Researcher: An aspartate in a loop just ahead of a helix marks this site on a VOC family protein from Alphaproteobacteria. The binder is a nanobody.

Target: MSTPISEHEPNLEQGPNLEHVNVTVTDPARTAELMNQIFGWKTRWHGPSLQGGYTYHVGTDDSYLALYTPSDPKDVDRNSKQTGNLNHVGVVVADLEAVEAQVKAAGFTPFNHANYKPGRRFYFHDNDNIEFEIVSYS

Starting nanobody: QVQLVESGGALVQPGGSLRLSCAASGFAVSRYYIRWYRQAPGKEREWVAGMISDGSWTSYEDSVKGRFTISRDDARNTVYLQMNSLKPEDTAVYYCNVYLGKSYWGQGTQVTVSS

Predicted complex (target, then binder):
Amino acid sequence: MSTPISEHEPNLEQGPNLEHVNVTVTDPARTAELMNQIFGWKTRWHGPSLQGGYTYHVGTDDSYLALYTPSDPKDVDRNSKQTGNLNHVGVVVADLEAVEAQVKAAGFTPFNHANYKPGRRFYFHDNDNIEFEIVSYS
Amino acid sequence: QVQLVESGGALVQPGGSLRLSCAASGFAVSRYYIRWYRQAPGKEREWVAGMISDGSWTSYEDSVKGRFTISRDDARNTVYLQMNSLKPEDTAVYYCNVYLGKSYWGQGTQVTVSS
């Protein structure tokens, strides 16, 4: 007899799911704090990394960013057209205006507001020049 | 407008101690990962120590562990490097660093450990 699927269980019938993205940041505690302030995300875990750096996991029950800093993080040009660079992180939210207010309160500048199918969006860059796309389909 | 100014470098004998200061302006030291680097003559700049924004984790290059301690005073917006049991190999110009979209460096302070 198979166990019924409930609203609280992951649906493994969809195959592999994106669980996390690892992003090298200069200060994982600071970025985790910003993600909590802006998105209400929670720190799932933090601790020293195997290679002498430090890591925070911040997100939801189902997905998260792994925020890693080595002891000596290198400068990065996030606006580079280099193949392999992380272009941006997309976050879906229910209330776009509320999240935009939190982005401004955190000291960042929203830009490129757009309202076309599907949904509405804006972008911001954090203190590591990571680009976030914030989108609402409501 | 971001500025870092190191001070406290001096000539000391082996086994001596120094405390370096990095006075910051244009940003709060409590909100960013602050690092110390050093550069010996003819060598590349190398990482020495770092402290993440909430102060809960500090890290050190292997050759200075147990001898050097990074700390900060948020009210003075200043980061410190306490250097104990100094060795001639510690002779270098010491720099503090912050990354705010790009790296910012101070002018450095000279530490000389004379045998």
């Amino acid at each position: 007899m198979s166990t019924p699927i409930s609203e609280h269980e992951p649906n493994l019938e969809q195959g592999p799911n994106l669980e996390h993205v690892n992003v090298t940041v200069t200060d994982p505690a600071r970025t985790a704090e910003l993600m909590n302030q802006i998105f209400g995300w929670k720190t799932r875990w933090h601790g020293p990394s195997l290679q002498g750096g430090y890591t925070y996991h911040v997100g939801t029950d189902d997905s998260y960013l792994a925020l890693y800093t080595p002891s000596d993080p290198k400068d990065v040009d996030r606006n580079s057209k280099q193949t392999g660079n992380l272009n941006h992180v997309g976050v879906v939210v229910a209330d776009l205006e509320a999240v935009e207010a939190q982005v401004k309160a955190a000291g960042f500048t929203p830009f490129n507001h757009a309202n076309y199918k599907p949904g509405r969006r804006f972008y911001f860059h954090d203190n590591d020049n990571i680009e976030f796309e914030i989108v609402s389909y409501s | 407008q971001v500025q870092l100014v190191e001070s406290g470098g001096a000539l000391v004998q082996p086994g001596g101690s120094l405390r370096l200061s990095c006075a910051a302006s244009g940003f709060a030291v409590s909100r960013y990962y602050i690092r110390w680097y050093r550069q010996a003559p003819g060598k590349e700049r190398e990482w020495v120590a770092g402290m993440i924004s909430d102060g809960s984790w500090t890290s050190y290059e292997d050759s200075v562990k147990g001898r050097f301690t990074i700390s900060r005073d948020d009210a003075r917006n200043t980061v410190y490097l306490q250097m104990n049991s100094l060795k001639p190999e510690d002779t270098a110009v010491y720099y503090c660093n912050v990354y705010l979209g790009k790296s910012y460096w101070g002018q450095g302070t000279q530490v000389t450990v004379s045998s």

Modeller: That is the target's Asp27, numbering each chain sequentially. The binder's CDR1 and CDR2 meet it, while CDR1, CDR3 and framework residues cover the target loop from Ser71 to Asp75. All structures here are model-generated, and all binding effects are predicted from them, not measured.

Researcher: Take Y32R+I52K. The binder's Tyr32 in CDR1 grazes target Asp27, and Ile52 in CDR2 rests on target Asp27 and Tyr54. Would this mutant outcompete the starting design?

Modeller: No, it is predicted to lose. No reliable pose emerges, so either mutation could be responsible.

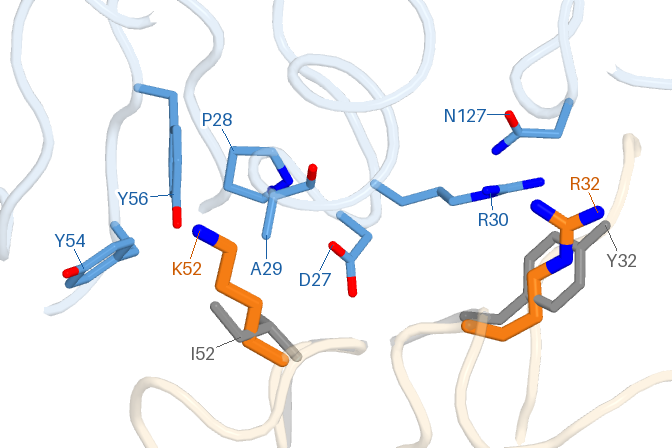
Y32R+I52K on the earlier pose near target Asp27, Arg30 and Tyr54, with old side chains gray, new ones orange and target residues blue. The close-ups each come from a single predicted structure, whose polar contacts are dashed; a bond that most other predictions lack is treated as absent in the text.

Researcher: D54Y+W57F changes CDR2, where Asp54 touches target Ala29 and hydrogen-bonds to target Tyr56, and Trp57 covers target Gly53 and Tyr54. Tighter or looser?

Modeller: Looser, in the prediction, with an uncertain pose. Losing the carboxylate's hydrogen bond or shrinking the ring might explain it.

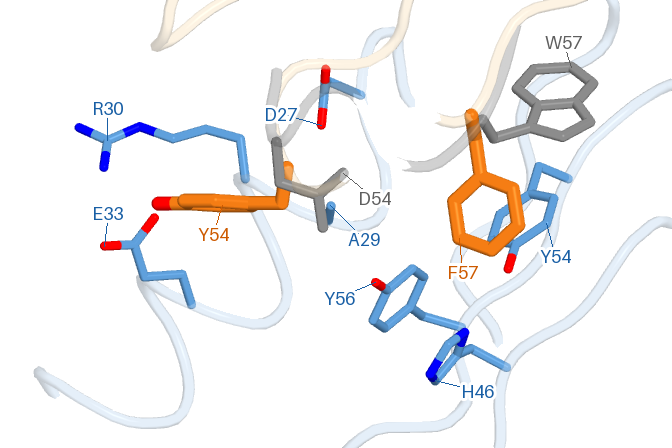
D54Y+W57F on the earlier pose near target Ala29, Tyr54 and Tyr56.

Researcher: R35V+W57Q replaces that tryptophan and CDR1's Arg35, which forms a salt bridge with target Asp72 and bonds to target Pro73's backbone. Gain or loss?

Modeller: A large predicted loss, with no dependable pose. Valine cannot form the salt bridge and glutamine lacks an aromatic face; either could matter.

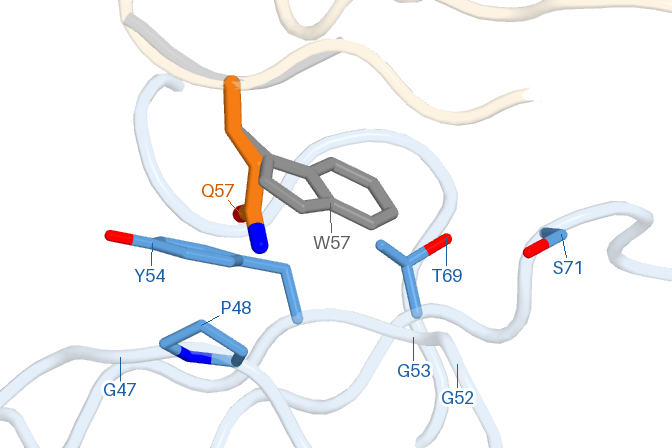
W57Q on the earlier pose near target Gly53, Tyr54 and Thr69.

Researcher: In CDR1, Tyr33 lies against target Thr26, Asp27 and Pro73, bonding to Ser71's backbone and, through its own backbone, to Asp27. Is Y33R an improvement?

Modeller: Yes, a large predicted improvement, and it becomes the working design. Arg33 keeps those contacts and adds hydrogen bonds to target Thr69 and the backbones of Thr26 and Pro70. The binder's Trp57 also reaches Thr69. Arginine's long arm and branched tip probably suit this cluster of oxygen atoms.

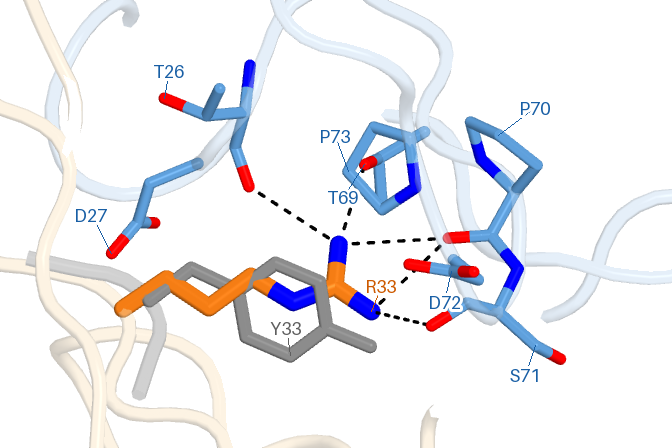
Y33R beside target Thr26, Asp27, Thr69, Pro70 and Ser71.

Researcher: What does R33P, replacing that arginine and its bonds, do to binding strength?

Modeller: Predicted strength falls sharply. Pro33 still touches target Thr26 and Asp27, but has no hydrogen to donate from side chain or backbone. The binder's Arg35 picks up bonds to target Thr69 and Ser71, apparently without compensating.

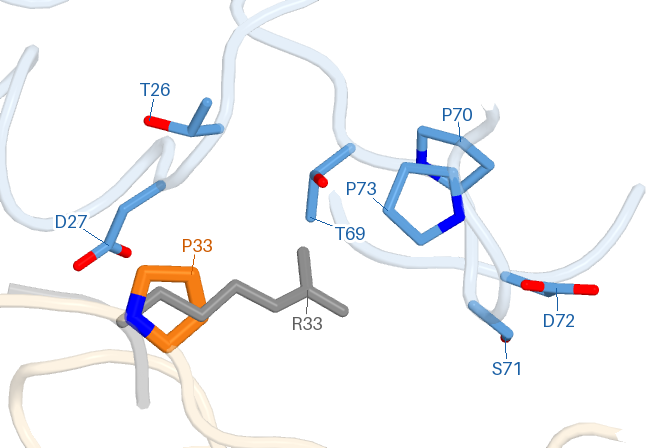
R33P beside target Thr26, Asp27 and Thr69.

Researcher: The binder's Tyr32 grazes target Asp27, Arg30 and Asn127, and CDR2's Ser56 skims target Tyr54 and Tyr56. Would Y32W+S56K outcompete the working design?

Modeller: Yes, plausibly it would, by the prediction, and both mutations carry forward. Trp32 settles against target Arg30 and Asn127, while Lys56 makes only glancing contact. The broader ring may help, but its effect is not isolated.

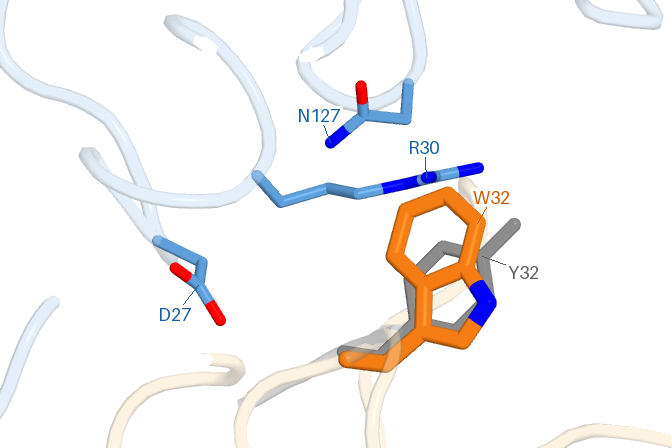
Y32W beside target Asp27, Arg30 and Asn127.

Researcher: D54R+S59R replaces CDR2's Asp54, on target Ala29 and Tyr56, and Ser59, on target Ser71. Tighter or looser?

Modeller: Much looser, as modelled, with no trustworthy pose. Two long, positive side chains may be hard to fit where short ones sat.

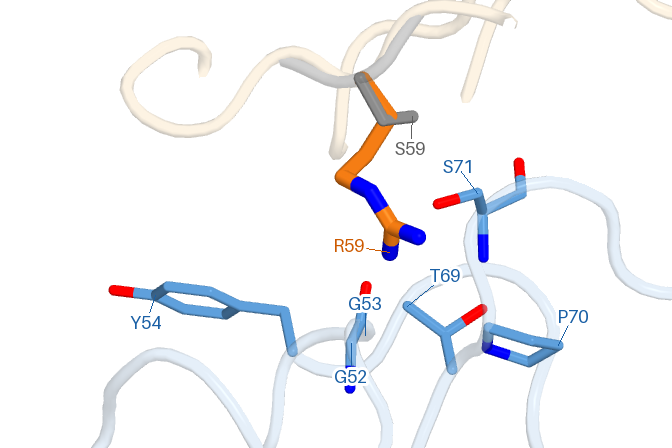
S59R on the earlier pose near target Tyr54, Thr69 and Ser71.

Researcher: W32Y+R33Y restores the binder's tyrosines, replacing Trp32 on target Arg30 and Asn127, and Arg33 between target Thr26 and Ser71. Gain or loss?

Modeller: A large computed loss. Tyr32 only brushes target Asp27, and Tyr33 lacks the bonds to target Thr26, Thr69 and Pro70. That fits arginine's earlier benefit, though both reversions may contribute.

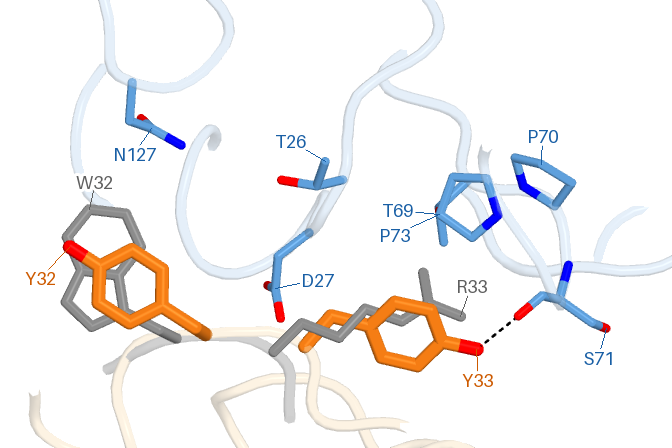
W32Y+R33Y beside target Thr26, Asp27, Thr69 and Asn127.

Researcher: CDR2's Ser53 bonds to target Asp27 through side chain and backbone, and to target Arg30's backbone. Does S53L improve on the working design?

Modeller: No, it is a big predicted step backward, and the pose is unresolved. Leucine lacks the hydroxyl and probably crowds the start of the target's helix.

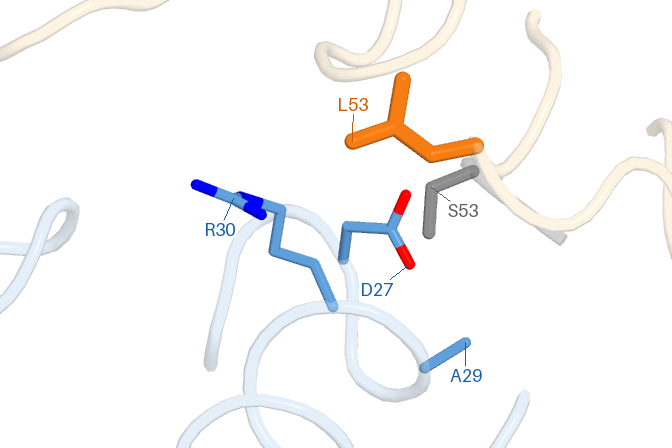
S53L beside target Asp27, Ala29 and Arg30.

Researcher: CDR1's Arg31 presses against the similarly charged target Arg30, bonds to it through its backbone, and forms a salt bridge with target Glu33. The binder's Ser59 touches target Ser71. How does R31S+S59V affect binding?

Modeller: Predicted strength increases, and both mutations join the working design. Ser31 hardly meets Arg30, and Val59 keeps the Ser71 contact. Relieving repulsion may outweigh the lost bonds, or valine may fit better.

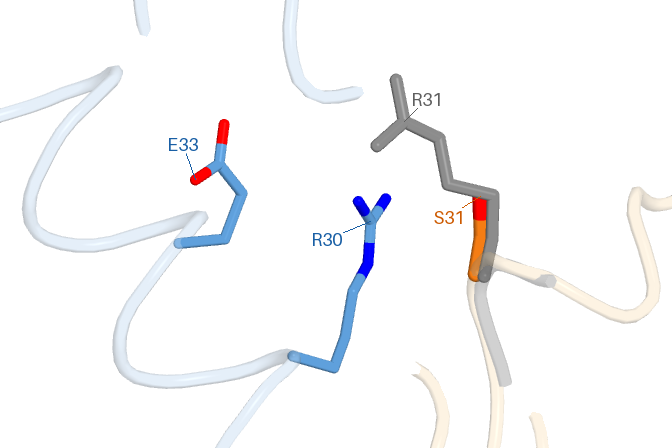
R31S beside target Arg30 and Glu33.

Researcher: CDR3's Lys102 has no lasting target contact. Would K102Q outcompete the working design?

Modeller: Plausibly not; the predictions are evenly matched, so lysine stays. Gln102 finds no steady partner either, which probably explains the indifference.

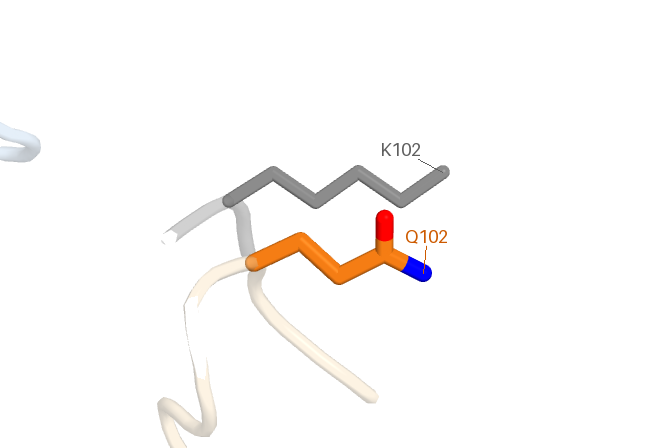
K102Q, with no target residue close enough to draw.

Researcher: R33L replaces the binder arginine bonded to target Thr26, Thr69, Pro70 and Ser71. Tighter or looser?

Modeller: Far looser, in the prediction. Leu33 keeps the backbone bond to target Asp27 and touches Thr69, but its hydrocarbon side chain cannot hydrogen-bond. Preserving the backbone bond seems insufficient.

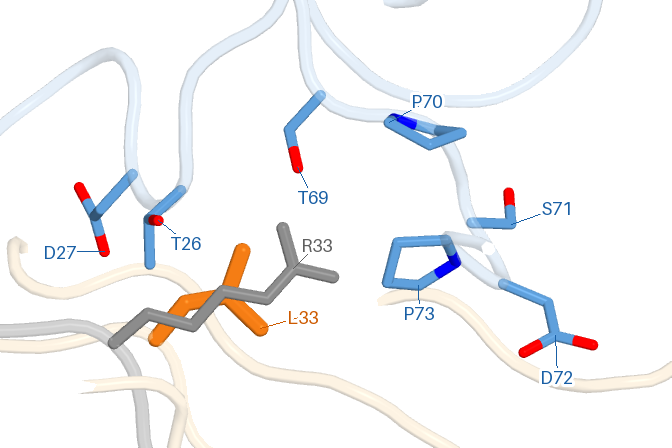
R33L beside target Asp27, Thr69 and Ser71.

Researcher: S53R replaces the binder serine bonded to target Asp27 and Arg30. Gain or loss?

Modeller: A heavy predicted loss, with no convincing pose. Arginine could in principle pair with Asp27, but like leucine it is probably too bulky here.

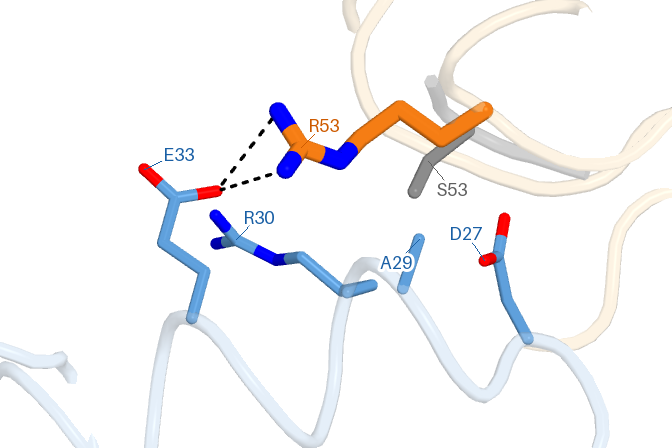
S53R beside target Asp27, Ala29 and Arg30.

Researcher: The binder's Lys56 skims target His46, Tyr54 and Tyr56, and CDR3's Gly101 shares a backbone hydrogen bond with target Asn127. Is K56F+G101S an improvement?

Modeller: No, it is predicted to be roughly equal, and neither mutation is kept. Phe56 rests on His46, while Ser101 loses the bond to Asn127. The effects may cancel, or both be small.

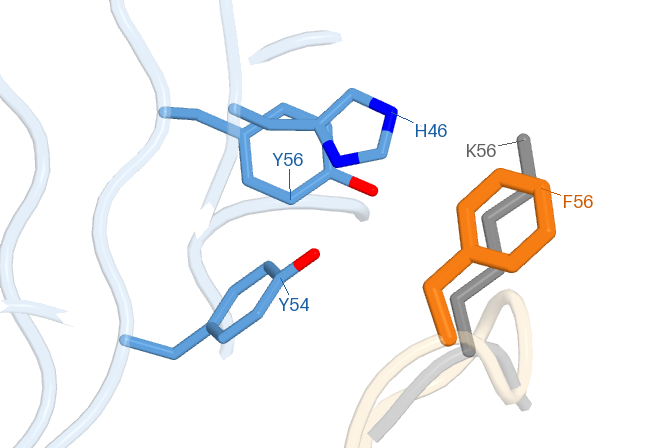
K56F beside target His46, Tyr54 and Tyr56.

Researcher: CDR3's Leu100 brushes target Asn127. What is the impact of L100D?

Modeller: Computed binding strength increases, and this becomes the working design. Asp100 forms a salt bridge with target Arg30 and a hydrogen bond to Asn127. The binder's Trp32 leaves Asn127, while its Tyr99 gains contact with target Val76. A carboxylate likely suits this positive, polar patch better than leucine.

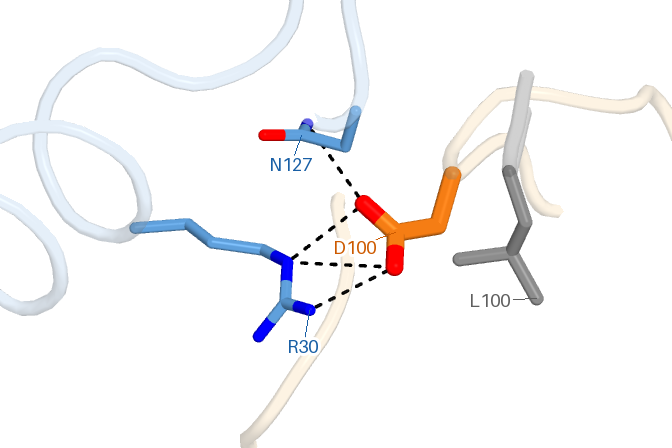
L100D beside target Arg30 and Asn127.

Researcher: The binder's Arg33 still bonds to target Thr26, Asp27, Thr69, Pro70 and Ser71. Would R33Y alone outcompete the working design?

Modeller: No, it is predicted to lose badly. Tyr33 retains only its contacts with Asp27, and the binder's Tyr99 loses target Val76. The other mutations apparently cannot replace arginine's bonds.

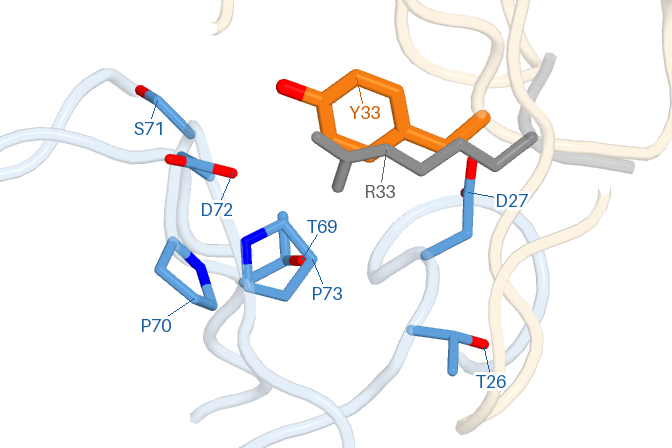
R33Y beside target Thr26, Asp27 and Thr69.

Researcher: R33H puts a smaller polar ring among those same partners. Tighter or looser?

Modeller: Much looser, as computed. His33 bonds to target Thr26 and Asp27 but misses Thr69, Pro70 and Ser71, probably for lack of reach.

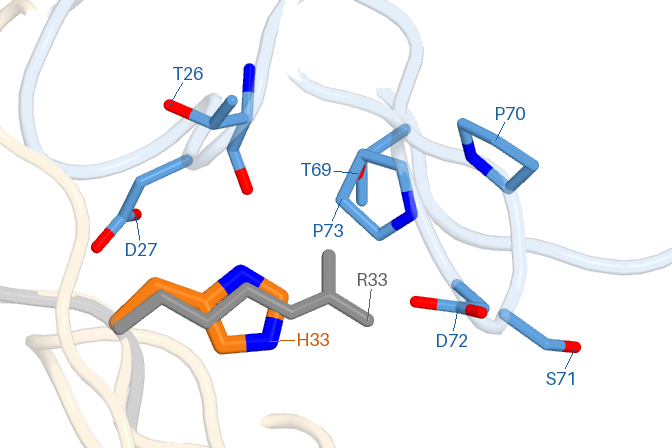
R33H beside target Thr26, Asp27 and Pro73.

Researcher: R33K offers those partners another long, positive side chain. Gain or loss?

Modeller: A large predicted loss. Lys33 bonds to target Asp27 and Thr69, but not to the backbones of Thr26, Pro70 or Ser71. Charge alone seems insufficient, since a single amino group cannot span what arginine's flat guanidinium does.

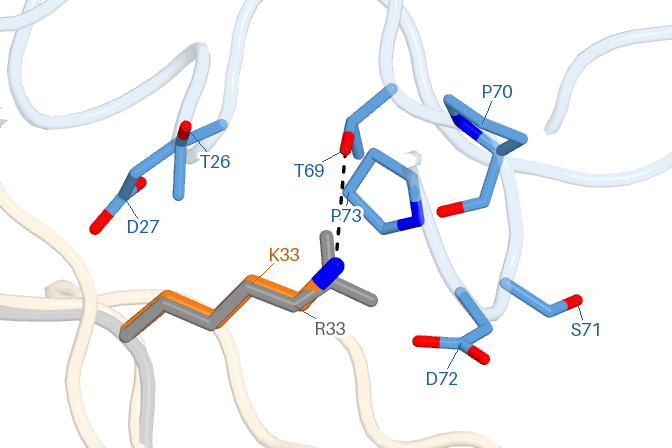
R33K beside target Thr26, Asp27 and Thr69.

Researcher: Which design comes out best overall?

Modeller: The one carrying R31S+Y32W+Y33R+S56K+S59V+L100D. It is predicted to bind far better than the start, with a confidently modelled interface.

Final nanobody: QVQLVESGGALVQPGGSLRLSCAASGFAVSSWRIRWYRQAPGKEREWVAGMISDGKWTVYEDSVKGRFTISRDDARNTVYLQMNSLKPEDTAVYYCNVYDGKSYWGQGTQVTVSS

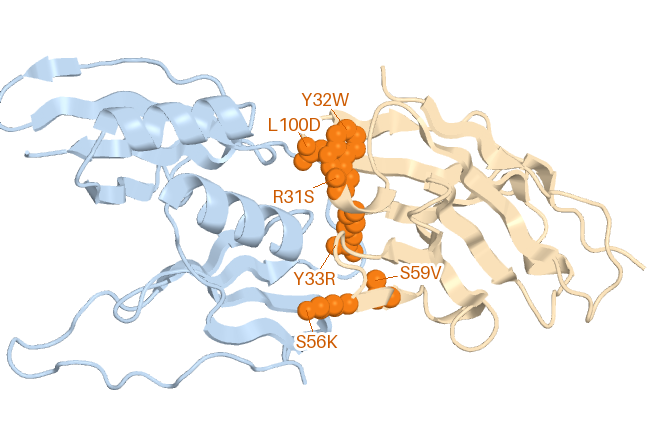
The final complex, target pale blue and binder pale orange, with side chains changed from the start as orange spheres.

Researcher: What does this target want from a binder?

Modeller: The predictions favor arginine at binder position 33 above all, donating hydrogen bonds to target Thr26, Thr69, Pro70 and Ser71. They also favor a small hydroxyl side chain at 53, beside target Asp27, and an aspartate at 100, facing target Arg30. Tryptophan at 32, serine at 31 and valine at 59 look useful, but each arrived with another mutation.

The modelled interface also rests on the binder's Arg35 pairing with target Asp72 and Asp75, its Ile52 and Trp57 covering target Tyr54, and its Asp54 bonding to target Tyr56. Changing these fares worse, though only double mutants test them. Binder position 102 looks tolerant. The predictions argue against replacing Arg33, even with lysine, against bulk at 53 and, more tentatively, against positive charge beside the target's Arg30.